Designing a minibinder against a bacterial carboxymuconolactone decarboxylase family protein

Target sequence: MSQPASSPRIPPLDPSEQDESTRELLAAAGTGGPATNIFATLVRHPGLFRRWLPFGGKLLAGRLPARERELLILRTGWRCQSDYEWGQHVLIGRAAGLSIEEIERIKDGPEAASWDPFDATLLRAADELHDDSCISDATWHELVGRYDERQLIEVPMVVGQYHLVSFTLRSLGVQREPGVAGFDG

Starting binder sequence: QKKSEYLRPVSPAIGFLKYYFKNGKDEDDDFADLDFDESLSLGDDVTSQEDAIDLLAEIFKKIEEARQ

Structure prediction before any mutation:
Amino acid sequence: MSQPASSPRIPPLDPSEQDESTRELLAAAGTGGPATNIFATLVRHPGLFRRWLPFGGKLLAGRLPARERELLILRTGWRCQSDYEWGQHVLIGRAAGLSIEEIERIKDGPEAASWDPFDATLLRAADELHDDSCISDATWHELVGRYDERQLIEVPMVVGQYHLVSFTLRSLGVQREPGVAGFDG
Amino acid sequence: QKKSEYLRPVSPAIGFLKYYFKNGKDEDDDFADLDFDESLSLGDDVTSQEDAIDLLAEIFKKIEEARQ
Repeated sequence: MSQPASSPRIPPLDPSEQDESTRELLAAAGTGGPATNIFATLVRHPGLFRRWLPFGGKLLAGRLPARERELLILRTGWRCQSDYEWGQHVLIGRAAGLSIEEIERIKDGPEAASWDPFDATLLRAADELHDDSCISDATWHELVGRYDERQLIEVPMVVGQYHLVSFTLRSLGVQREPGVAGFDG
Repeated sequence: QKKSEYLRPVSPAIGFLKYYFKNGKDEDDDFADLDFDESLSLGDDVTSQEDAIDLLAEIFKKIEEARQ
């Protein structure tokens, strides 16, 4: 299956085209430099962007351990074949404590050798949500043995969020920033 | 001139967290005392992709510590 063309279907909003409210919104979510391509694209719909940001932030500051959340996200990005989401979350996953070897193993999936059993359970949950839109009884039983009610709710919500992000990025043709590797890095 | 380029690879996650802590926190958060603004000020000195990863790692650690 071919990748989208080298230009986006909806390009990032150029700084010269930003009105005051857009600049303020991007600054509230920025670190002082140019906005990332995903933010500069989605801010073209500022009402939606304003509601999406706190939802995404709540999940990233949520009750799942960061390393385990990134297992879910990276498996989702791989299954959806979003090189943008993958590339960003390789870096975020490293920040959350995943090794380079573990990140590569995510591509192989839950049945690869060397996964801690609960790590494999998380990867399987992401796959089941991707394939079946539901976590199986067996996988659910394993999750219940470790996670509380709020964590259990966050599992499908995180996987769902990164499916939403993946098909939005791919459909709009959002390009990786310079210096962010895709699947090969 | 290169500082902003090194921050961009992790900026979506930092952006989500920054916006959430300033504008999206709700009453069921149990880490209201988290000093997120101090962690973000350290990012002004980031000069490499590895430094940006280390900064985000510190933010995640503070979040988990706030929840014990």

Every structure and effect described here comes from computer prediction, and none has been measured.

Trial 1. Problem: Up, down or flat: how do Y20F, in the binder's first helix, and R67K, near its C-terminus, affect predicted binding? Solution: Flat, so the starting sequence remains the working design. Phe20 gives up the tyrosine's hydrogen bond to target Lys58, but keeps its packing and adds Pro54. Lys67 still hydrogen-bonds to the target's backbone, at Gly62, Arg63 and Leu64 instead of Ala61 and Gly62. The replacements may each be harmless, or they may cancel out.

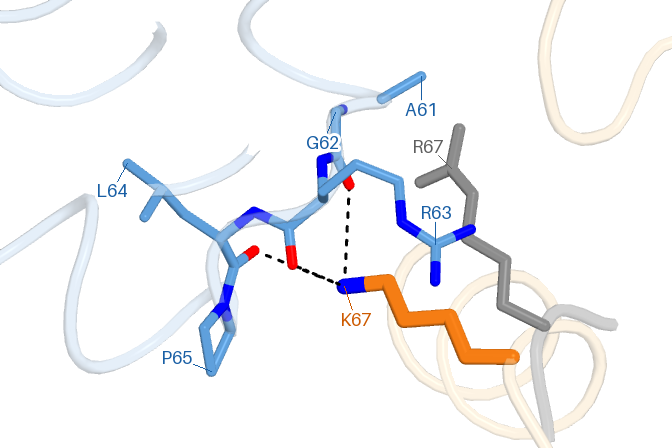
R67K beside target Ala61, Gly62, Arg63 and Leu64, with the old side chain gray, the new one orange and the target's residues blue. These views use one predicted model apiece and draw its polar contacts as dashes; the description keeps to bonds found in a majority of the models.

Trial 2. Problem: What does F16M, in the first helix, mean for binding? Solution: Binding is predicted to strengthen, and Met16 enters the working design. Phe16 lies against target Phe39, Trp52, Leu53, Gly56 and Leu60, and methionine keeps all of these except Phe39. Further along the helix, binder Arg8, Val10 and Ser11 now meet target Glu177, Leu91 and Thr31, respectively. A flexible hydrophobic chain may let the helix settle more closely than a rigid ring does.

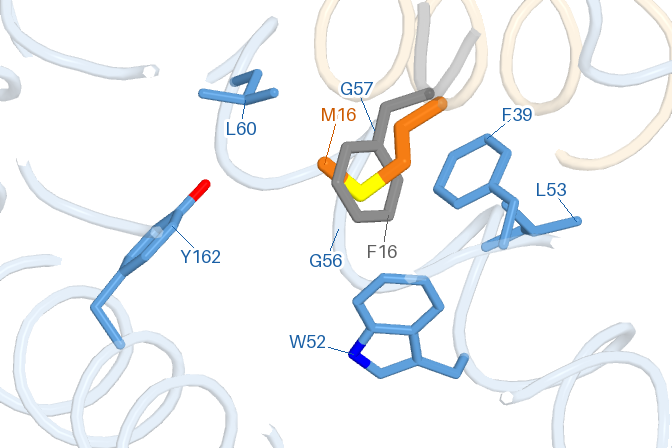
F16M among target Phe39, Trp52, Leu53, Gly56 and Leu60.

Trial 3. Problem: After K3F, in the binder's N-terminal loop, does binding go down? Solution: No, it is predicted to go up, and Phe3 is kept. Lys3 has no lasting contact with the target, whereas the phenylalanine rests on the target's loop at Gly32, Gly33 and Pro34. Glycines leave their backbone exposed and proline offers a nonpolar ring, so this surface plausibly suits a flat aromatic side chain.

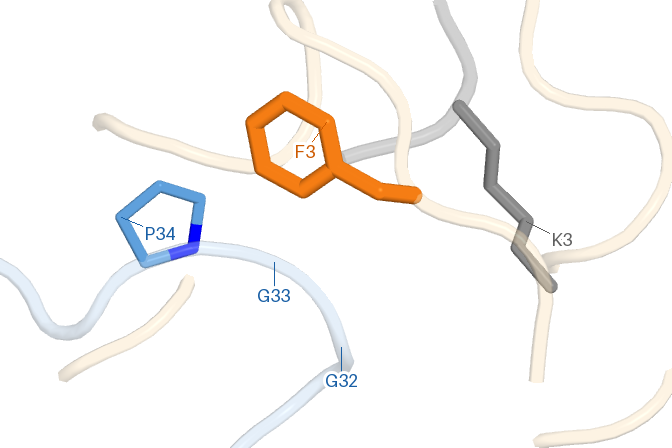
K3F beside target Gly32, Gly33 and Pro34.

Trial 4. Problem: How would you characterise the effect of P9F, early in the first helix? Solution: Unfavourable: predicted binding suffers, and Pro9 stays. Phenylalanine keeps the proline's contacts with target Leu91 and Val180 and adds Gly179. However, its binder neighbours Arg8, Val10 and Ser11 lose the contacts they gained in trial 2. Proline may help shape this end of the helix, and the larger ring may displace it.

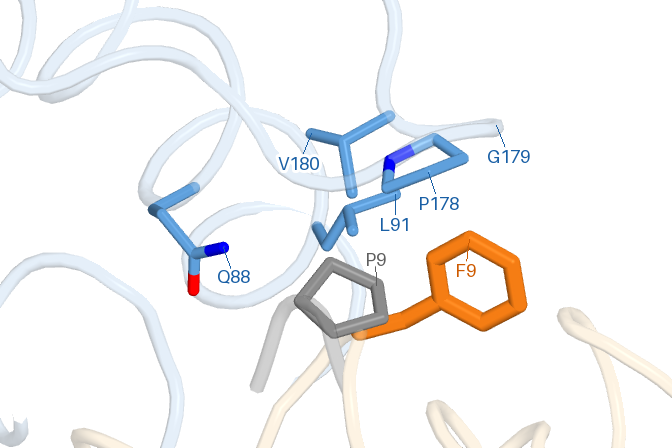
P9F near target Leu91, Gly179 and Val180.

Trial 5. Problem: Are K18S, in the first helix, and S39L, in the second, worth making? Solution: Probably, yes. A gain in binding is predicted, and both join the working design. Lys18 hydrogen-bonds to the backbone of target Ala27 and Gly30 and leans on Ala28, while serine only grazes Ala28. Binder position 39 makes no consistent contact before or after. Elsewhere, binder Asp28 gains salt bridges to target Lys58 and Arg150, although Asp29 loses one to Lys58. The local contacts do not explain the gain, and neither replacement can be credited alone.

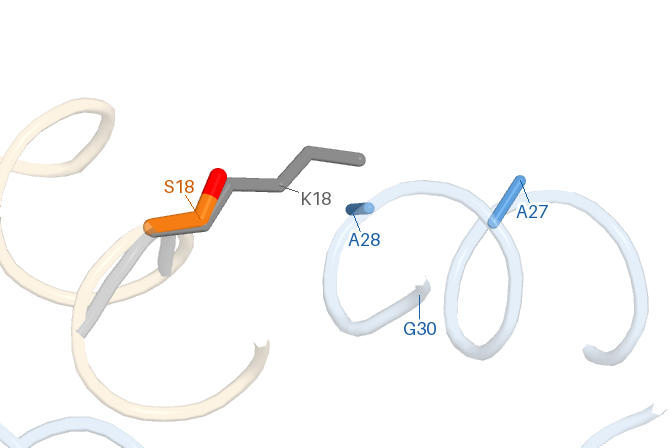
K18S beside target Ala27, Ala28 and Gly30.

Trial 6. Problem: Do G15I, in the first helix, and L56I, in the third, send predicted binding up, down or nowhere? Solution: Down, and both are dropped. Gly15 just brushes target Ala29, whereas isoleucine presses on Ala29 and Phe39. Ile56 meets target Ile92 and Ala95, as the leucine does. Meanwhile, binder Phe3 comes away from the target's glycine-rich loop. That loss may outweigh the new packing, though either replacement could be responsible.

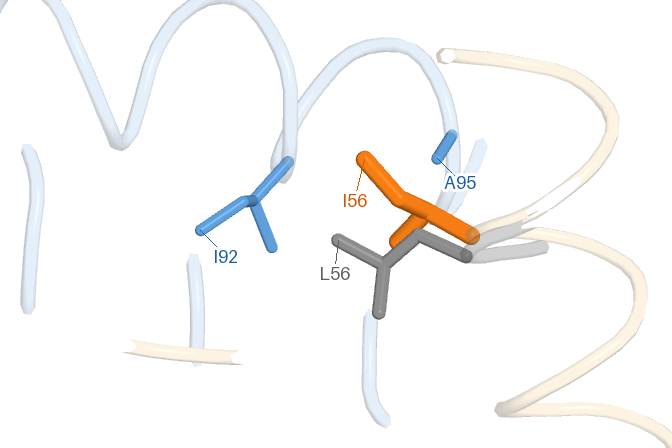
L56I against target Ile92 and Ala95.

Trial 7. Problem: What is the consequence of F3M, in the N-terminal loop? Solution: Reduced binding is predicted, so Phe3 stays. Like the original lysine, methionine finds no stable hold on the target, and the packing on target Gly32, Gly33 and Pro34 disappears. Hydrophobicity alone seems insufficient here: of the three residues tried, only the aromatic one stays against the loop.

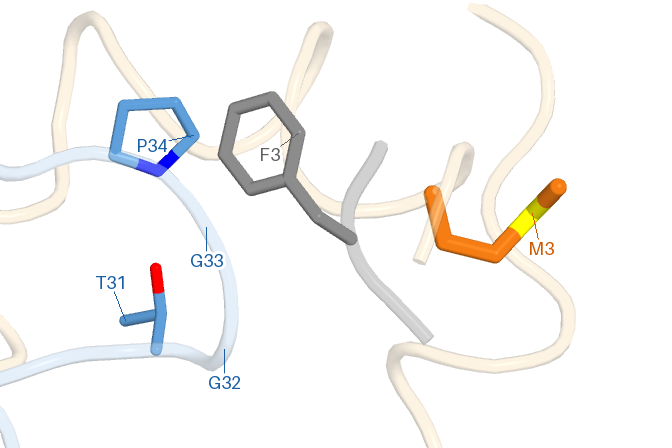
F3M near target Thr31, Gly32, Gly33 and Pro34.

Trial 8. Problem: With M16T and L17H together in the first helix, does binding go down? Solution: Yes, it is predicted to fall sharply, and neither is kept. Thr16 reaches only target Gly56, giving up the methionine's contacts with Trp52, Leu53 and Leu60. His17 stays on target Leu60 and hydrogen-bonds to its backbone, but loses Ala61. Polar side chains probably serve this oily patch poorly, although the cost cannot be divided between them.

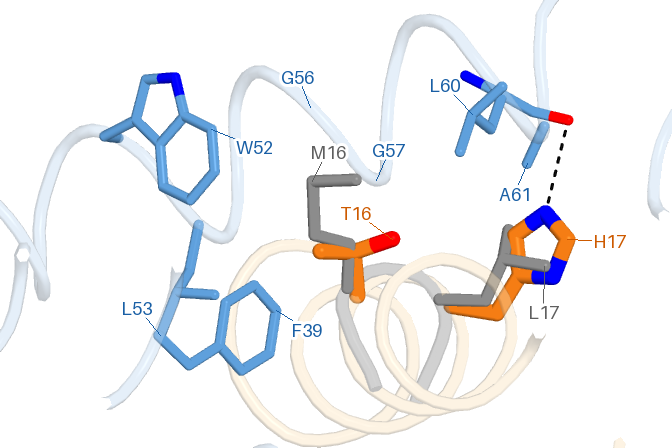
M16T and L17H among target Trp52, Leu53, Gly56, Leu60 and Ala61.

Trial 9. Problem: How would you describe the effect of I63K, in the third helix? Solution: Strongly unfavourable: predicted binding drops a long way, and Ile63 stays. The isoleucine has only a glancing contact with target Ala61. Lysine packs against that residue but brings its positive charge close to target Arg69, and binder Asp29 loses its salt bridge to target Arg63. Charge repulsion is a likely cause, showing how a position with little contact can still matter.

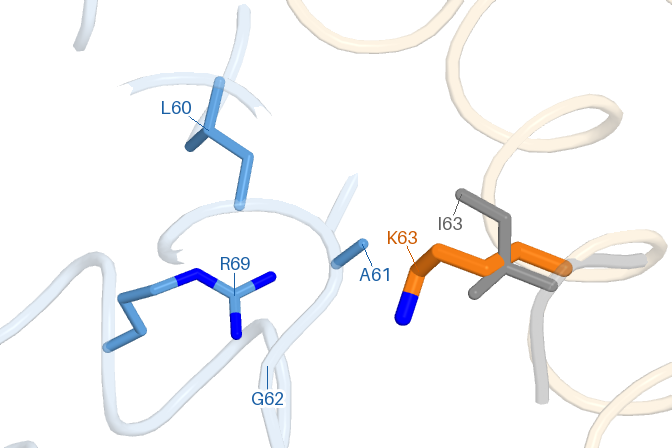
I63K near target Ala61 and Arg69.

Trial 10. Problem: Would Y20R, in the first helix, and F60Y, in the third, be worthwhile? Solution: Probably not; binding is predicted to fall, and the working design stands. Arg20 loses the tyrosine's contact with target Pro54 and puts a positive charge beside Lys58. Binder Phe60 nestles among target Ala66, Ile92, Ala95 and Ala96, but tyrosine only skims Leu60, Arg69, Glu70 and Ile92. Repulsion at the first site, a hydroxyl ill-suited to the second, or both could explain the decline.

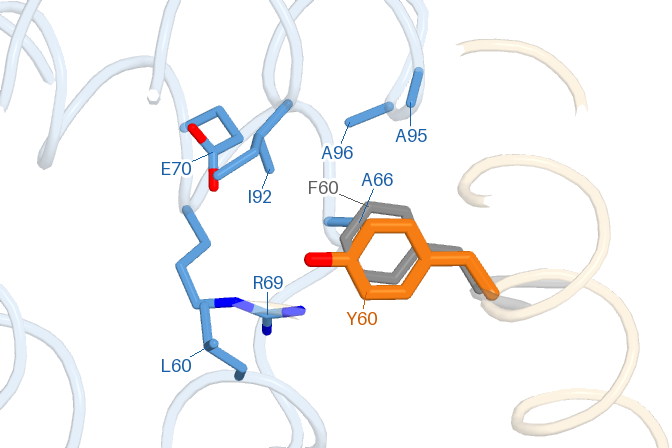
F60Y among target Ala66, Arg69, Glu70, Ile92, Ala95 and Ala96.

Trial 11. Problem: Up, down or flat: where does predicted binding go with Y19A, in the first helix, and I63M, in the third? Solution: Down, so neither is adopted. Tyr19 spans target Leu25, Ala28, Leu53 and Pro54, while alanine retains only Leu53 and Pro54. Met63 sits more firmly on target Ala61 than isoleucine does. Losing the tyrosine's reach is a plausible cause, but the pairing leaves this unproven.

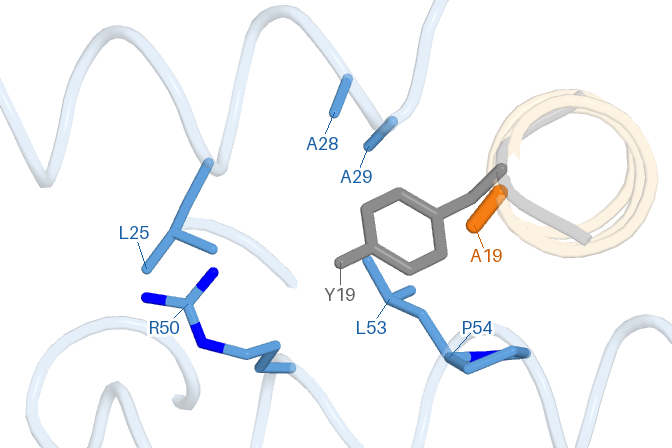
Y19A among target Leu25, Ala28, Leu53 and Pro54.

Trial 12. Problem: What do P9N and P12K, both in the first helix, mean for binding? Solution: Weaker binding is predicted, and both prolines stay. Asn9 keeps target Val180 and forms a backbone hydrogen bond to Gln88, but leaves Leu91. Lys12 keeps target Ile38, Phe39 and Gln88, loses Thr36, and adds a salt bridge to Glu85 and a hydrogen bond to His89. Polar groups must shed water to make such bonds, so these may not repay the lost packing.

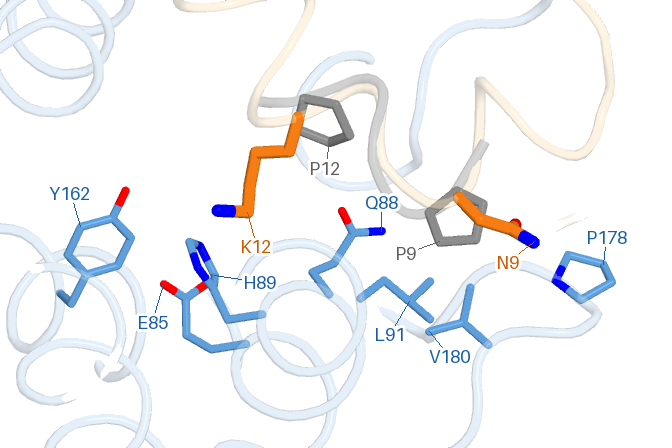
P9N and P12K near target Glu85, Gln88, His89, Leu91 and Val180.

Trial 13. Problem: After L7F and A13E, both in the first helix, does binding go down? Solution: Yes, according to the prediction, and both are discarded. Leu7 lightly touches target Thr31, while Phe7 makes no persistent contact. Ala13 rests on target Ile92; glutamate also reaches Leu60, Gln88 and His89, hydrogen-bonding to the histidine. Binder Phe3 again leaves the target's loop. That departure, or the cost of placing a charge between nonpolar side chains, may outweigh the added contacts.

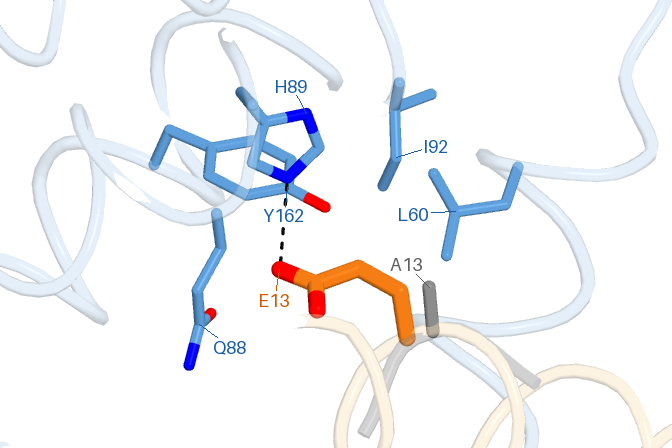
A13E among target Leu60, Gln88, His89 and Ile92.

Trial 14. Problem: How would you characterise L17A, in the first helix? Solution: Unfavourable: binding is expected to weaken, so Leu17 stays. Leucine covers target Leu60 and Ala61, but alanine is too short for either and merely grazes Gly57. Because this replacement is made alone, it supports what trial 8 could only suggest: position 17 seems to need a sizeable hydrophobic side chain.

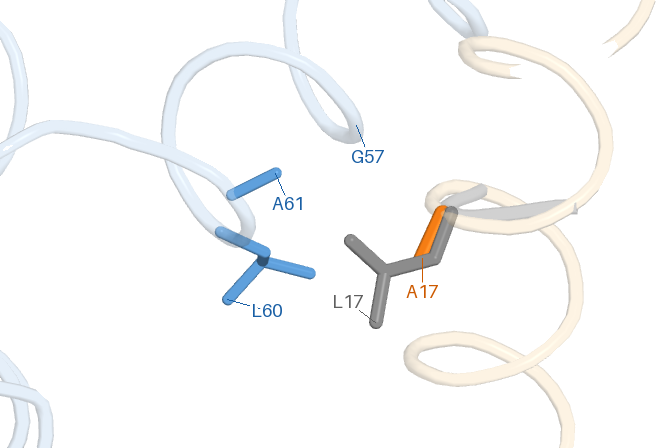
L17A near target Gly57, Leu60 and Ala61.

Trial 15. Problem: Are S11L, in the first helix, and A57G, in the third, worth making? Solution: Probably not; a loss of binding is predicted, and neither is retained. Leu11 adds target Thr36 to the serine's contact with Thr31, while Gly57 loosens the alanine's hold on target Ala95. Binder Phe3 also loses target Gly32, and binder Ile53 loses target Leu91. Glycine tends to destabilise helices, which may contribute, but the leucine cannot be ruled out.

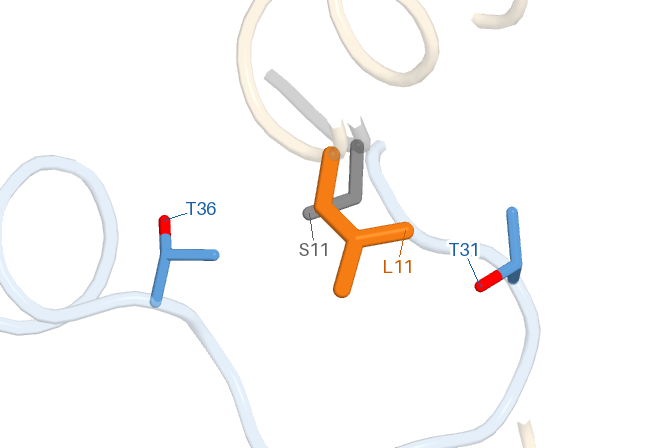
S11L beside target Thr31 and Thr36.

The best design overall is the working design from trial 5, carrying K3F, F16M, K18S and S39L. It is predicted to bind far better than the starting design, and its modelled interface is a confident one.

Final binder sequence: QKFSEYLRPVSPAIGMLSYYFKNGKDEDDDFADLDFDELLSLGDDVTSQEDAIDLLAEIFKKIEEARQ

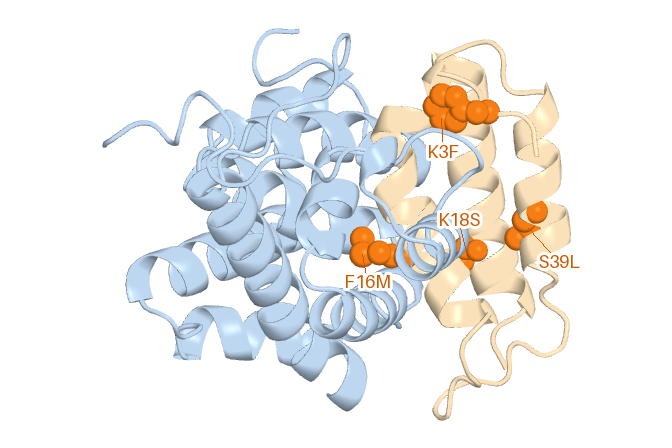
The final complex, with the target pale blue, the binder pale orange and the side chains that differ from the start shown as orange spheres.

Against this target, the predictions favor a largely hydrophobic interface carried by the binder's first and third helices. The clearest preferences, each from a single replacement, are an aromatic ring at position 3 for the target's Gly32 to Pro34 loop, proline over phenylalanine at 9, methionine over phenylalanine at 16 beside target Trp52 and Leu53, and leucine over alanine at 17 against target Leu60 and Ala61. Paired replacements suggest, less firmly, keeping Pro12, a small Ala13, aromatic residues at 19 and 20, and Ala57 and Phe60 against the target's nonpolar surface around Ile92 and Ala95. Binder Asp26, Asp28, Asp29 and Glu50 form modelled salt bridges with the target's basic residues, though none was varied.

The predictions disfavor positive charge at binder position 63, near target Arg69, and possibly at 20, near target Lys58. They also weigh against polar or shortened side chains across positions 16 and 17, and against added bulk or polar bonds that come at the expense of existing packing, particularly that of Phe3.